# Changes to a minibinder against an Aspergillus thioesterase domain-containing protein

The target was a thioesterase domain-containing protein from Aspergillus.

Target sequence: MHQAASRVSSLNDDGKFTSQRTDGPGKGHDHRPGPLLQCLLEGYQPTIRPHRLGRELEAVLQLSRRQQMCYYEGKLFGGYLTFLLDQILADCCKPAVTAYLHTDFARPIAPHETIHLRAWPEKIEGRKVFLRGAIQVSADHGHGMVDAVQARALFIRSKSHNATHA

Starting binder sequence: MKKEYKFTAKFKFEGGKESETTLNIRPGMTDDELKELFLKFVKDIDPNSPLLGISLKVSEDYDEEDLQLVKLIIYMLFFYLFFYFYNN

The predicted pose of the binder on its target:
Amino acid sequence: MHQAASRVSSLNDDGKFTSQRTDGPGKGHDHRPGPLLQCLLEGYQPTIRPHRLGRELEAVLQLSRRQQMCYYEGKLFGGYLTFLLDQILADCCKPAVTAYLHTDFARPIAPHETIHLRAWPEKIEGRKVFLRGAIQVSADHGHGMVDAVQARALFIRSKSHNATHA
Amino acid sequence: MKKEYKFTAKFKFEGGKESETTLNIRPGMTDDELKELFLKFVKDIDPNSPLLGISLKVSEDYDEEDLQLVKLIIYMLFFYLFFYFYNN
Repeated sequence: MHQAASRVSSLNDDGKFTSQRTDGPGKGHDHRPGPLLQCLLEGYQPTIRPHRLGRELEAVLQLSRRQQMCYYEGKLFGGYLTFLLDQILADCCKPAVTAYLHTDFARPIAPHETIHLRAWPEKIEGRKVFLRGAIQVSADHGHGMVDAVQARALFIRSKSHNATHA
Repeated sequence: MKKEYKFTAKFKFEGGKESETTLNIRPGMTDDELKELFLKFVKDIDPNSPLLGISLKVSEDYDEEDLQLVKLIIYMLFFYLFFYFYNN
């Protein structure tokens, strides 16, 4: 495992962007990322709600024991949390790409905690979609949810290839 | 020739420490190039300091297809580094 995982060369050899992002986690055969990435996204199935500026997404996740490689001193690694937020933020406004993503880690998340990923648009300026995200956990006394991680992001929507304007 | 993309990653740690790394990444990098990138990235990780925030910024002049692959490489480096240091 030491050196073998340093390369993700099997995803796209011809350099062309096609529909090789796996639109359904765990369902794409020939375009799957490696086993590590599948493990990182295990159980990730966002649900969609309407939002005034488009759509709002939520995903409820409880990490398995195999995902404990995402831990740092008994807590979820901030890099992993940022990765999850990038995924749900992208799903909130796709097709689009990240221009910036900023996360603040307000409190640690224990490995067994159920996390609620949330993403929603805050402002849209042309192709610029300003998004907010959060990772929420249950409050200590069990009443309601608290933000363990907060995120702000800017995604740039792909140029329209609307067939009516071609 | 495939275009290189500049990623700026800023890490904020407890105690006011900050680390900033700039990565130049392109699709199709060789194993030797990825190893060099890995070693550069490792020097900016402090395994003993709690991480308070991460900021990622990407150059604005990008090919959308290339950026998705480059972003994936960045996140895989995060997890590979974390896994490597904690299991070795």

None of these binders was made or assayed, so every structure and outcome is a prediction.

## Design 1: Q68Y and F82M

Q68Y and F82M, both in the binder's second helix, together gave stronger predicted binding than the starting sequence. Binder Phe82 had rested against target Met69 and Cys70, whereas the more flexible methionine lay among target Met69, Phe77 and Tyr80. Binder position 68 had no lasting contact before or after. The binder also shifted, and its Glu64 formed a salt bridge with target Arg127. Methionine may have fitted the aromatic patch better, but its effect was not isolated. This design became the baseline.

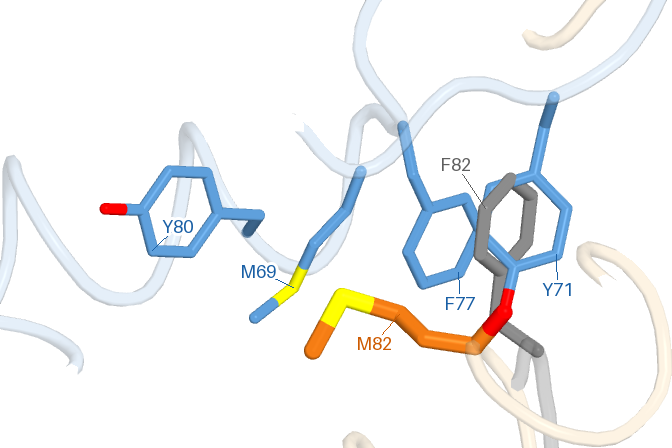
F82M with the old binder overlaid on the new pose, showing the old side chain in gray, the new in orange, and target Met69, Tyr71, Phe77 and Tyr80 in blue. Only one of the repeated predictions is pictured each time, with dashes for its possible hydrogen bonds; only those that persist from model to model count as bonds in the text.

## Design 2: P50I

P50I, in the loop before the binder's third strand, was expected to hurt. Neither residue held a contact with the target, but the binder moved, separating its Phe79 from target Leu40 and its Met82 from target Met69. Proline restricts the backbone and may have helped shape the loop. The baseline was kept.

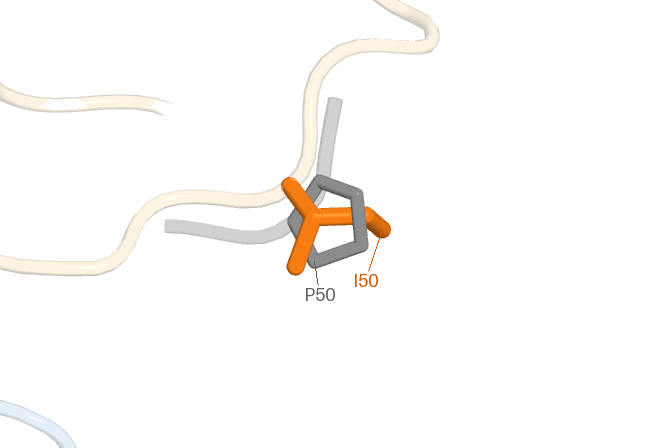
P50I, with no target residue near enough to draw.

## Design 3: F38L, P47V and Y84F

Combining F38L, P47V and Y84F left predicted binding about the same. Binder loop residue Pro47 had made a backbone hydrogen bond to target Tyr72, while valine only grazed target Tyr71 and Tyr72 in a shifted pose. Binder positions 38 and 84, in the first and second helices, stayed out of regular contact. None of the changes was carried forward.

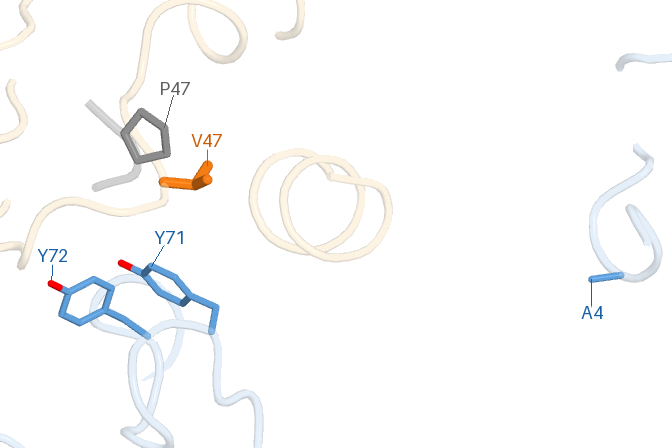
P47V beside target Ala4, Tyr71 and Tyr72.

## Design 4: Y80R

With Y80R in the second helix, the design was expected to be a weaker binder. Neither tyrosine nor arginine engaged the target consistently, so local contacts did not explain the result. The effect may have been indirect, since the pose changed and binder Tyr62 came away from target Ile156. The change was dropped.

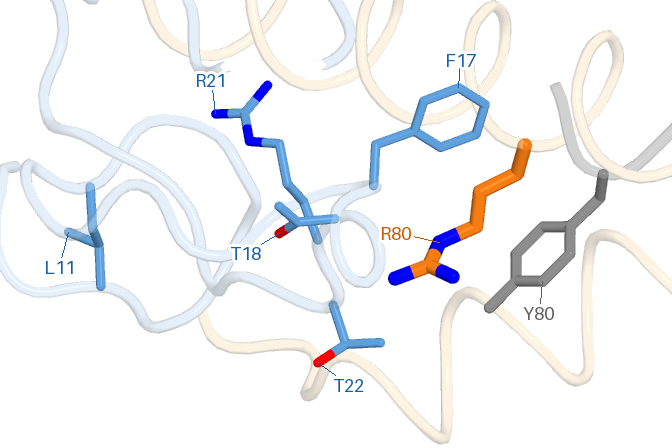
Y80R with target Leu11, Phe17, Thr18, Arg21 and Thr22.

## Design 5: Y80L and M82E

The second-helix pair Y80L and M82E was roughly level with the baseline by the score. Binder Met82 had nestled against target Met69, Phe77 and Tyr80, but after the binder moved, glutamate merely brushed Phe77. Binder position 80 remained without a stable partner. Trading hydrophobic packing for a charge would usually carry a cost, and the contacts did not explain why none appeared. The baseline stood.

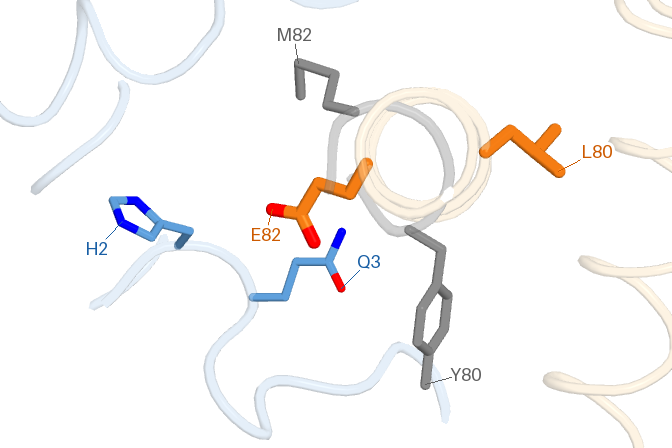
M82E and Y80L with target His2 and Gln3, the old binder overlaid on the new pose.

## Design 6: F38I, L56M and K57I

Predicted binding weakened with F38I in the first helix and L56M and K57I in the third strand. Binder Met56 kept leucine's backbone hydrogen bond to target Leu101 and added packing there, while Ile57 lay against target Tyr100 as lysine had. Position 38 again had no regular target contact. The binder shifted, and its Met82 lost target Met69. The cost could not be assigned to any one change, and all three were discarded.

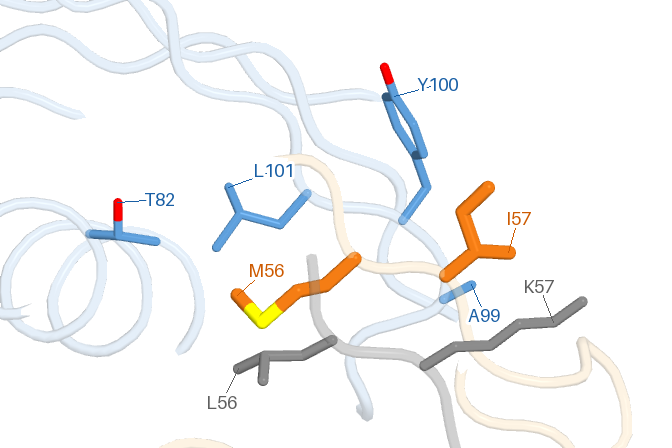
L56M and K57I alongside target Thr82, Ala99, Tyr100 and Leu101.

## Design 7: L51E

L51E, just before the third strand, was expected to hurt severely. Binder Leu51 had sat against target Phe105, and with glutamate the binder could no longer be placed reliably on the target. A likely reason is the cost of stripping water from a carboxylate beside an aromatic ring. Leucine was retained.

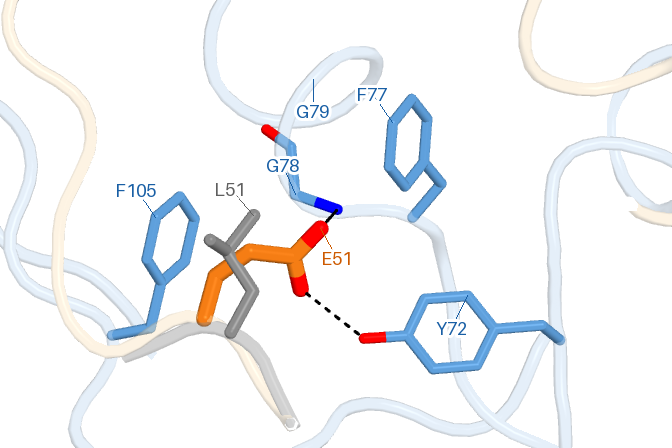
L51E with target Tyr72, Phe77, Gly78, Gly79 and Phe105.

## Design 8: L51F

L51F, at the same loop position, made little difference to predicted binding. Phenylalanine preserved the contact with target Phe105 and, as the pose adjusted, also reached target Phe77. Taken with the glutamate result, this suggested that the site needed a hydrophobic side chain but gained little from a larger one. The baseline kept Leu51.

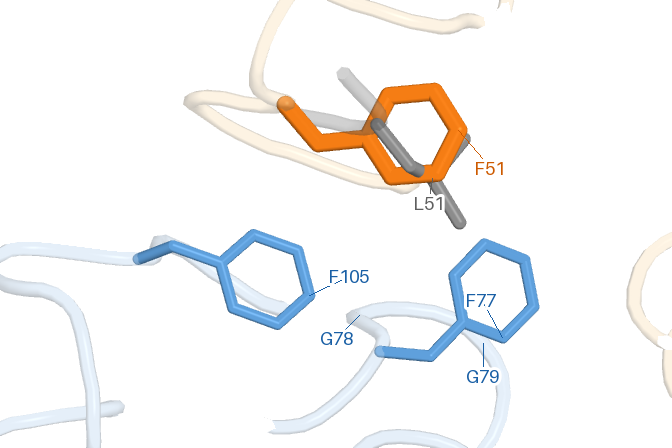
L51F with target Phe77, Gly78, Gly79 and Phe105.

## Design 9: L69E

L69E, in the second helix, was superior by the score. Neither leucine nor glutamate had a persistent target contact, but the binder settled differently. Its Ile54 met target Thr82, its Tyr62 hydrogen-bonded to the backbone of target Thr98, and its Met76 reached target Phe17. The salt bridge from binder Lys71 to target Asp86 was lost. Glutamate may have suited a position outside the interface and favored this arrangement indirectly. The design became the new baseline.

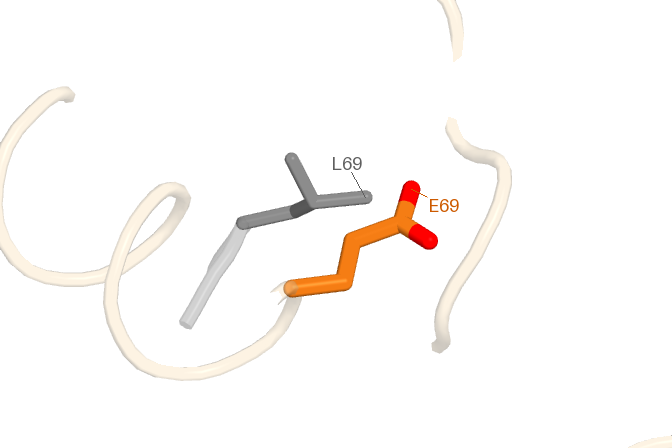
L69E, with no target residue within drawing range.

## Design 10: Y80L

On its own, Y80L was expected to give a weaker binder. In the new baseline, binder Tyr80 leaned from the second helix onto target Phe17, a contact leucine did not maintain. The binder moved, losing the Ile54 contact with target Thr82, the Tyr62 hydrogen bond to target Thr98 and the Tyr86 contact with target Gln68. Y80L had been part of a neutral pair in design 5, but that design also changed position 82 and had no Tyr80 contact to lose. Tyrosine stayed.

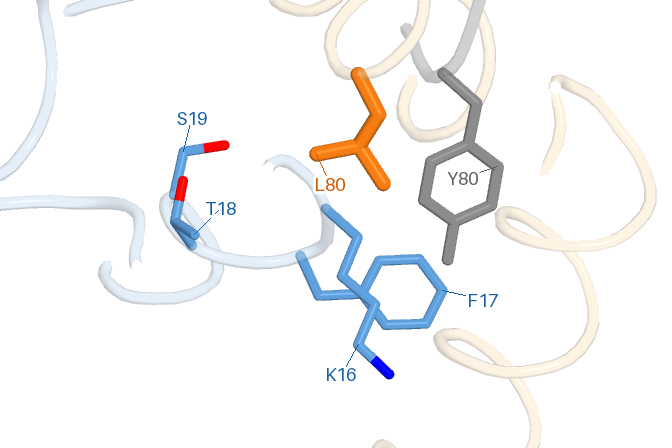
Y80L near target Lys16, Phe17, Thr18 and Ser19.

## Design 11: L52I and I54F

L52I and I54F, in the third strand, were together expected neither to help nor to hurt. Binder position 52 kept its backbone hydrogen bond to target Phe105. Position 54 kept its bonds to target Thr103 and its packing against target Thr82 and Phe105. Strands pair through main-chain atoms, which probably explained the tolerance, although a shift cost binder Met76 and Tyr86 their contacts with target Phe17 and Gln68. The pair was not adopted.

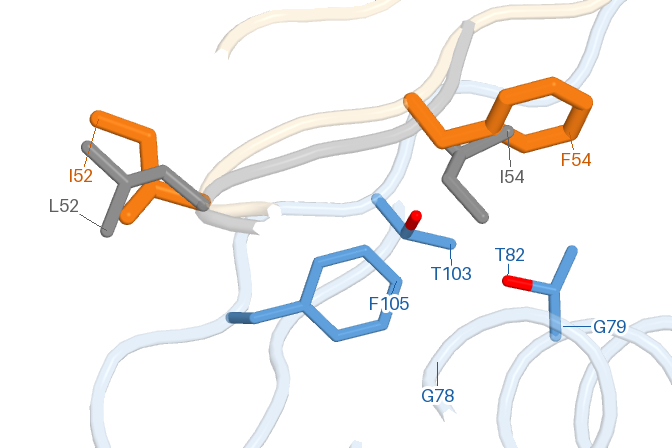
I54F and L52I with target Gly78, Gly79, Thr82, Thr103 and Phe105.

## Design 12: S59V

S59V, in the loop after the third strand, was inferior by the score. Serine had lightly touched target Ala99 and Ile156, while valine held no contact. In the altered pose, binder Glu60 left target Leu154, although binder Lys71 regained its salt bridge to target Asp86 and binder Tyr75 packed against that aspartate. A branched, nonpolar side chain may have fitted this loop poorly. The baseline was unchanged.

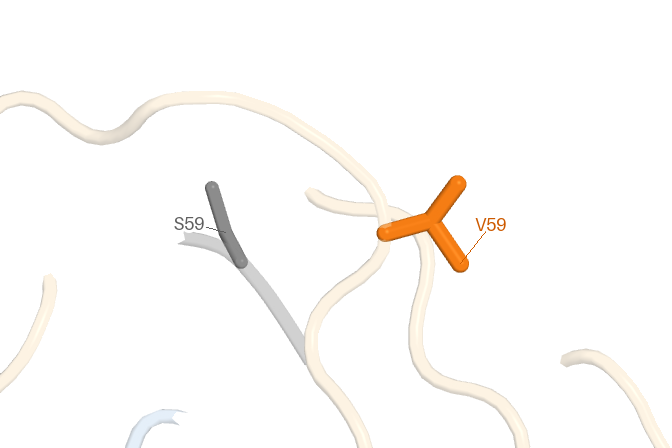
S59V with the old binder overlaid on the new pose and no target residue close enough to show.

## Design 13: P50E and Y62E

Predicted binding was far weaker with the two loop changes P50E and Y62E. Binder Tyr62 had lain against target Val97 and Ile156 and hydrogen-bonded to the Thr98 backbone, and glutamate did none of this. Position 50 stayed out of contact. As the binder moved, its Lys57, Glu60 and Glu64 lost target Tyr100, Leu154 and Arg127, respectively, while its Lys71 bridged to target Asp86 again. Removing the ring from a hydrophobic patch was a plausible cause, but replacing Pro50 had also been unfavorable earlier. Neither change was kept.

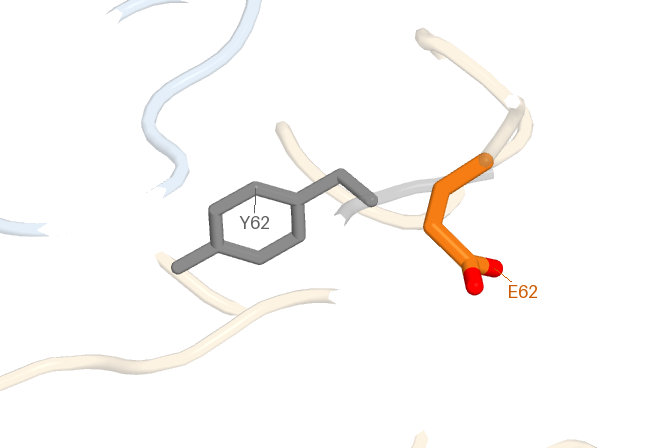
Y62E with the old binder overlaid on the new pose and no target residue near enough to draw.

## Design 14: F78M

The second-helix change F78M was expected to hurt. Binder Phe78 had covered target Thr82 and Phe83, whereas methionine lay against target Gly79. The pose shifted, and binder Glu60, Tyr62 and Glu64 lost interactions with target Leu154, Thr98 and Lys159, respectively. The broad, rigid ring may have seated the helix better than a flexible chain could. Phe78 was retained.

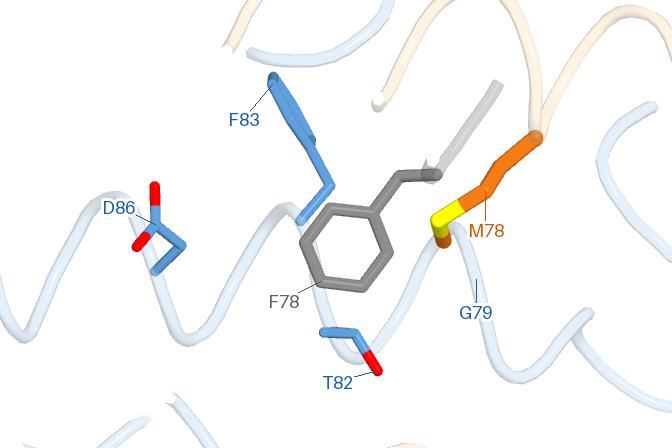
F78M with target Gly79, Thr82, Phe83 and Asp86.

## Design 15: K35Y, G53S and K71R

The design carrying K35Y, G53S and K71R was expected to be a stronger binder. In the binder's first helix, Tyr35 grazed target Leu11, where lysine had made no regular contact. In the strand, Ser53 added target His102 to glycine's faint contacts with Thr103, Asp104 and Phe105. In the second helix, Arg71 skimmed target Ala96 and Val97 as lysine had, and also Gln87 and Ala90. Binder Val70 gained packing against target Val97, while binder Met82 lost target Cys70. Several small gains from larger side chains may have added up, though none was isolated. All three changes entered the baseline.

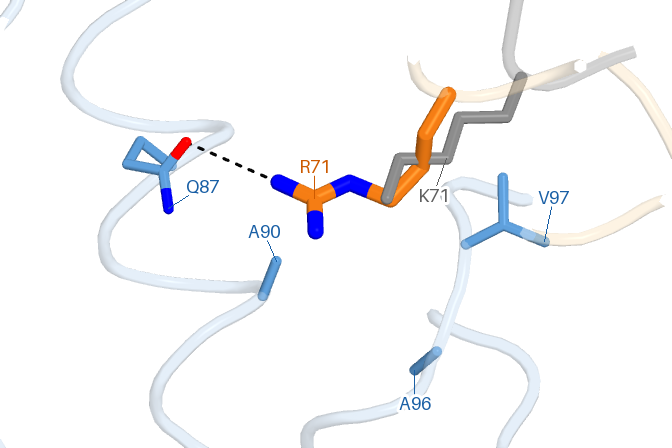
K71R with target Gln87, Ala90, Ala96 and Val97.

## Design 16: Y80L, F83Y and Y84K

Y80L, F83Y and Y84K, all in the second helix, weakened predicted binding. Binder Phe83 had pressed against target Met69, and tyrosine lost that contact, perhaps because its hydroxyl suited the nonpolar spot poorly. Binder positions 80 and 84 had no lasting target contact in either design, but they could still have contributed, as Y80L alone had already been unfavorable. The changes were set aside.

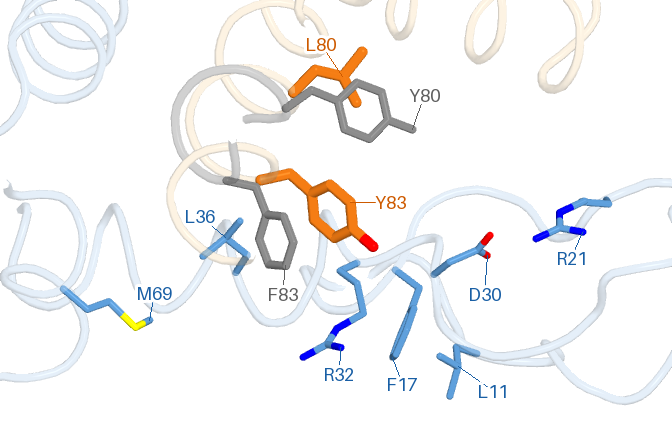
F83Y and Y80L with target residues including Phe17, Arg32, Leu36 and Met69.

## The final design

Design 15 was the best overall, with far stronger predicted binding than the start and a confidently modelled interface. It carried K35Y, G53S, Q68Y, L69E, K71R and F82M.

Final binder sequence: MKKEYKFTAKFKFEGGKESETTLNIRPGMTDDELYELFLKFVKDIDPNSPLLSISLKVSEDYDEEDLYEVRLIIYMLFFYLMFYFYNN

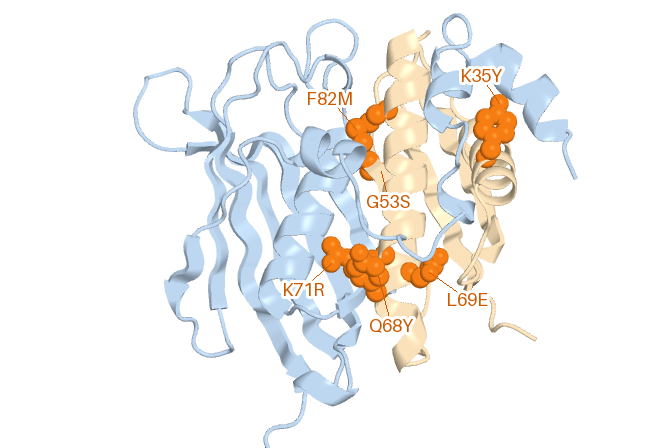
The whole final complex, with the target in pale blue, the binder in pale orange and side chains that differ from the start as orange spheres.

## What the predictions favored

The predictions favored a binder whose residues 52 to 58 paired, backbone to backbone, with the target strand from Ala99 to Phe105. Hydrophobic swaps at binder positions 52 and 54 were tolerated together. Before that strand, the preference was for proline at 50 and leucine or phenylalanine at 51, against target Phe105. After it, serine was preferred to valine at 59, binder Tyr62 covered target Val97 and Ile156, and binder Glu60 and Glu64 formed salt bridges with target Lys128 and Arg127.

The binder's second helix supplied a largely hydrophobic face. Its Tyr75, Phe78, Phe79, Met82, Phe83 and Tyr86 met a target surface that included Leu40, Met69, Phe77, Thr82 and Phe83. The best design had phenylalanine at binder positions 78 and 83 and tyrosine at 80, while the evidence for methionine at 82 was mixed. Outside the interface, glutamate was favored over leucine at binder position 69.

The predictions argued most strongly against glutamate at binder position 51, or at 50 and 62 together. They also gave little reason to pursue a salt bridge to target Asp86, which disappeared in an improved design and returned in two inferior ones.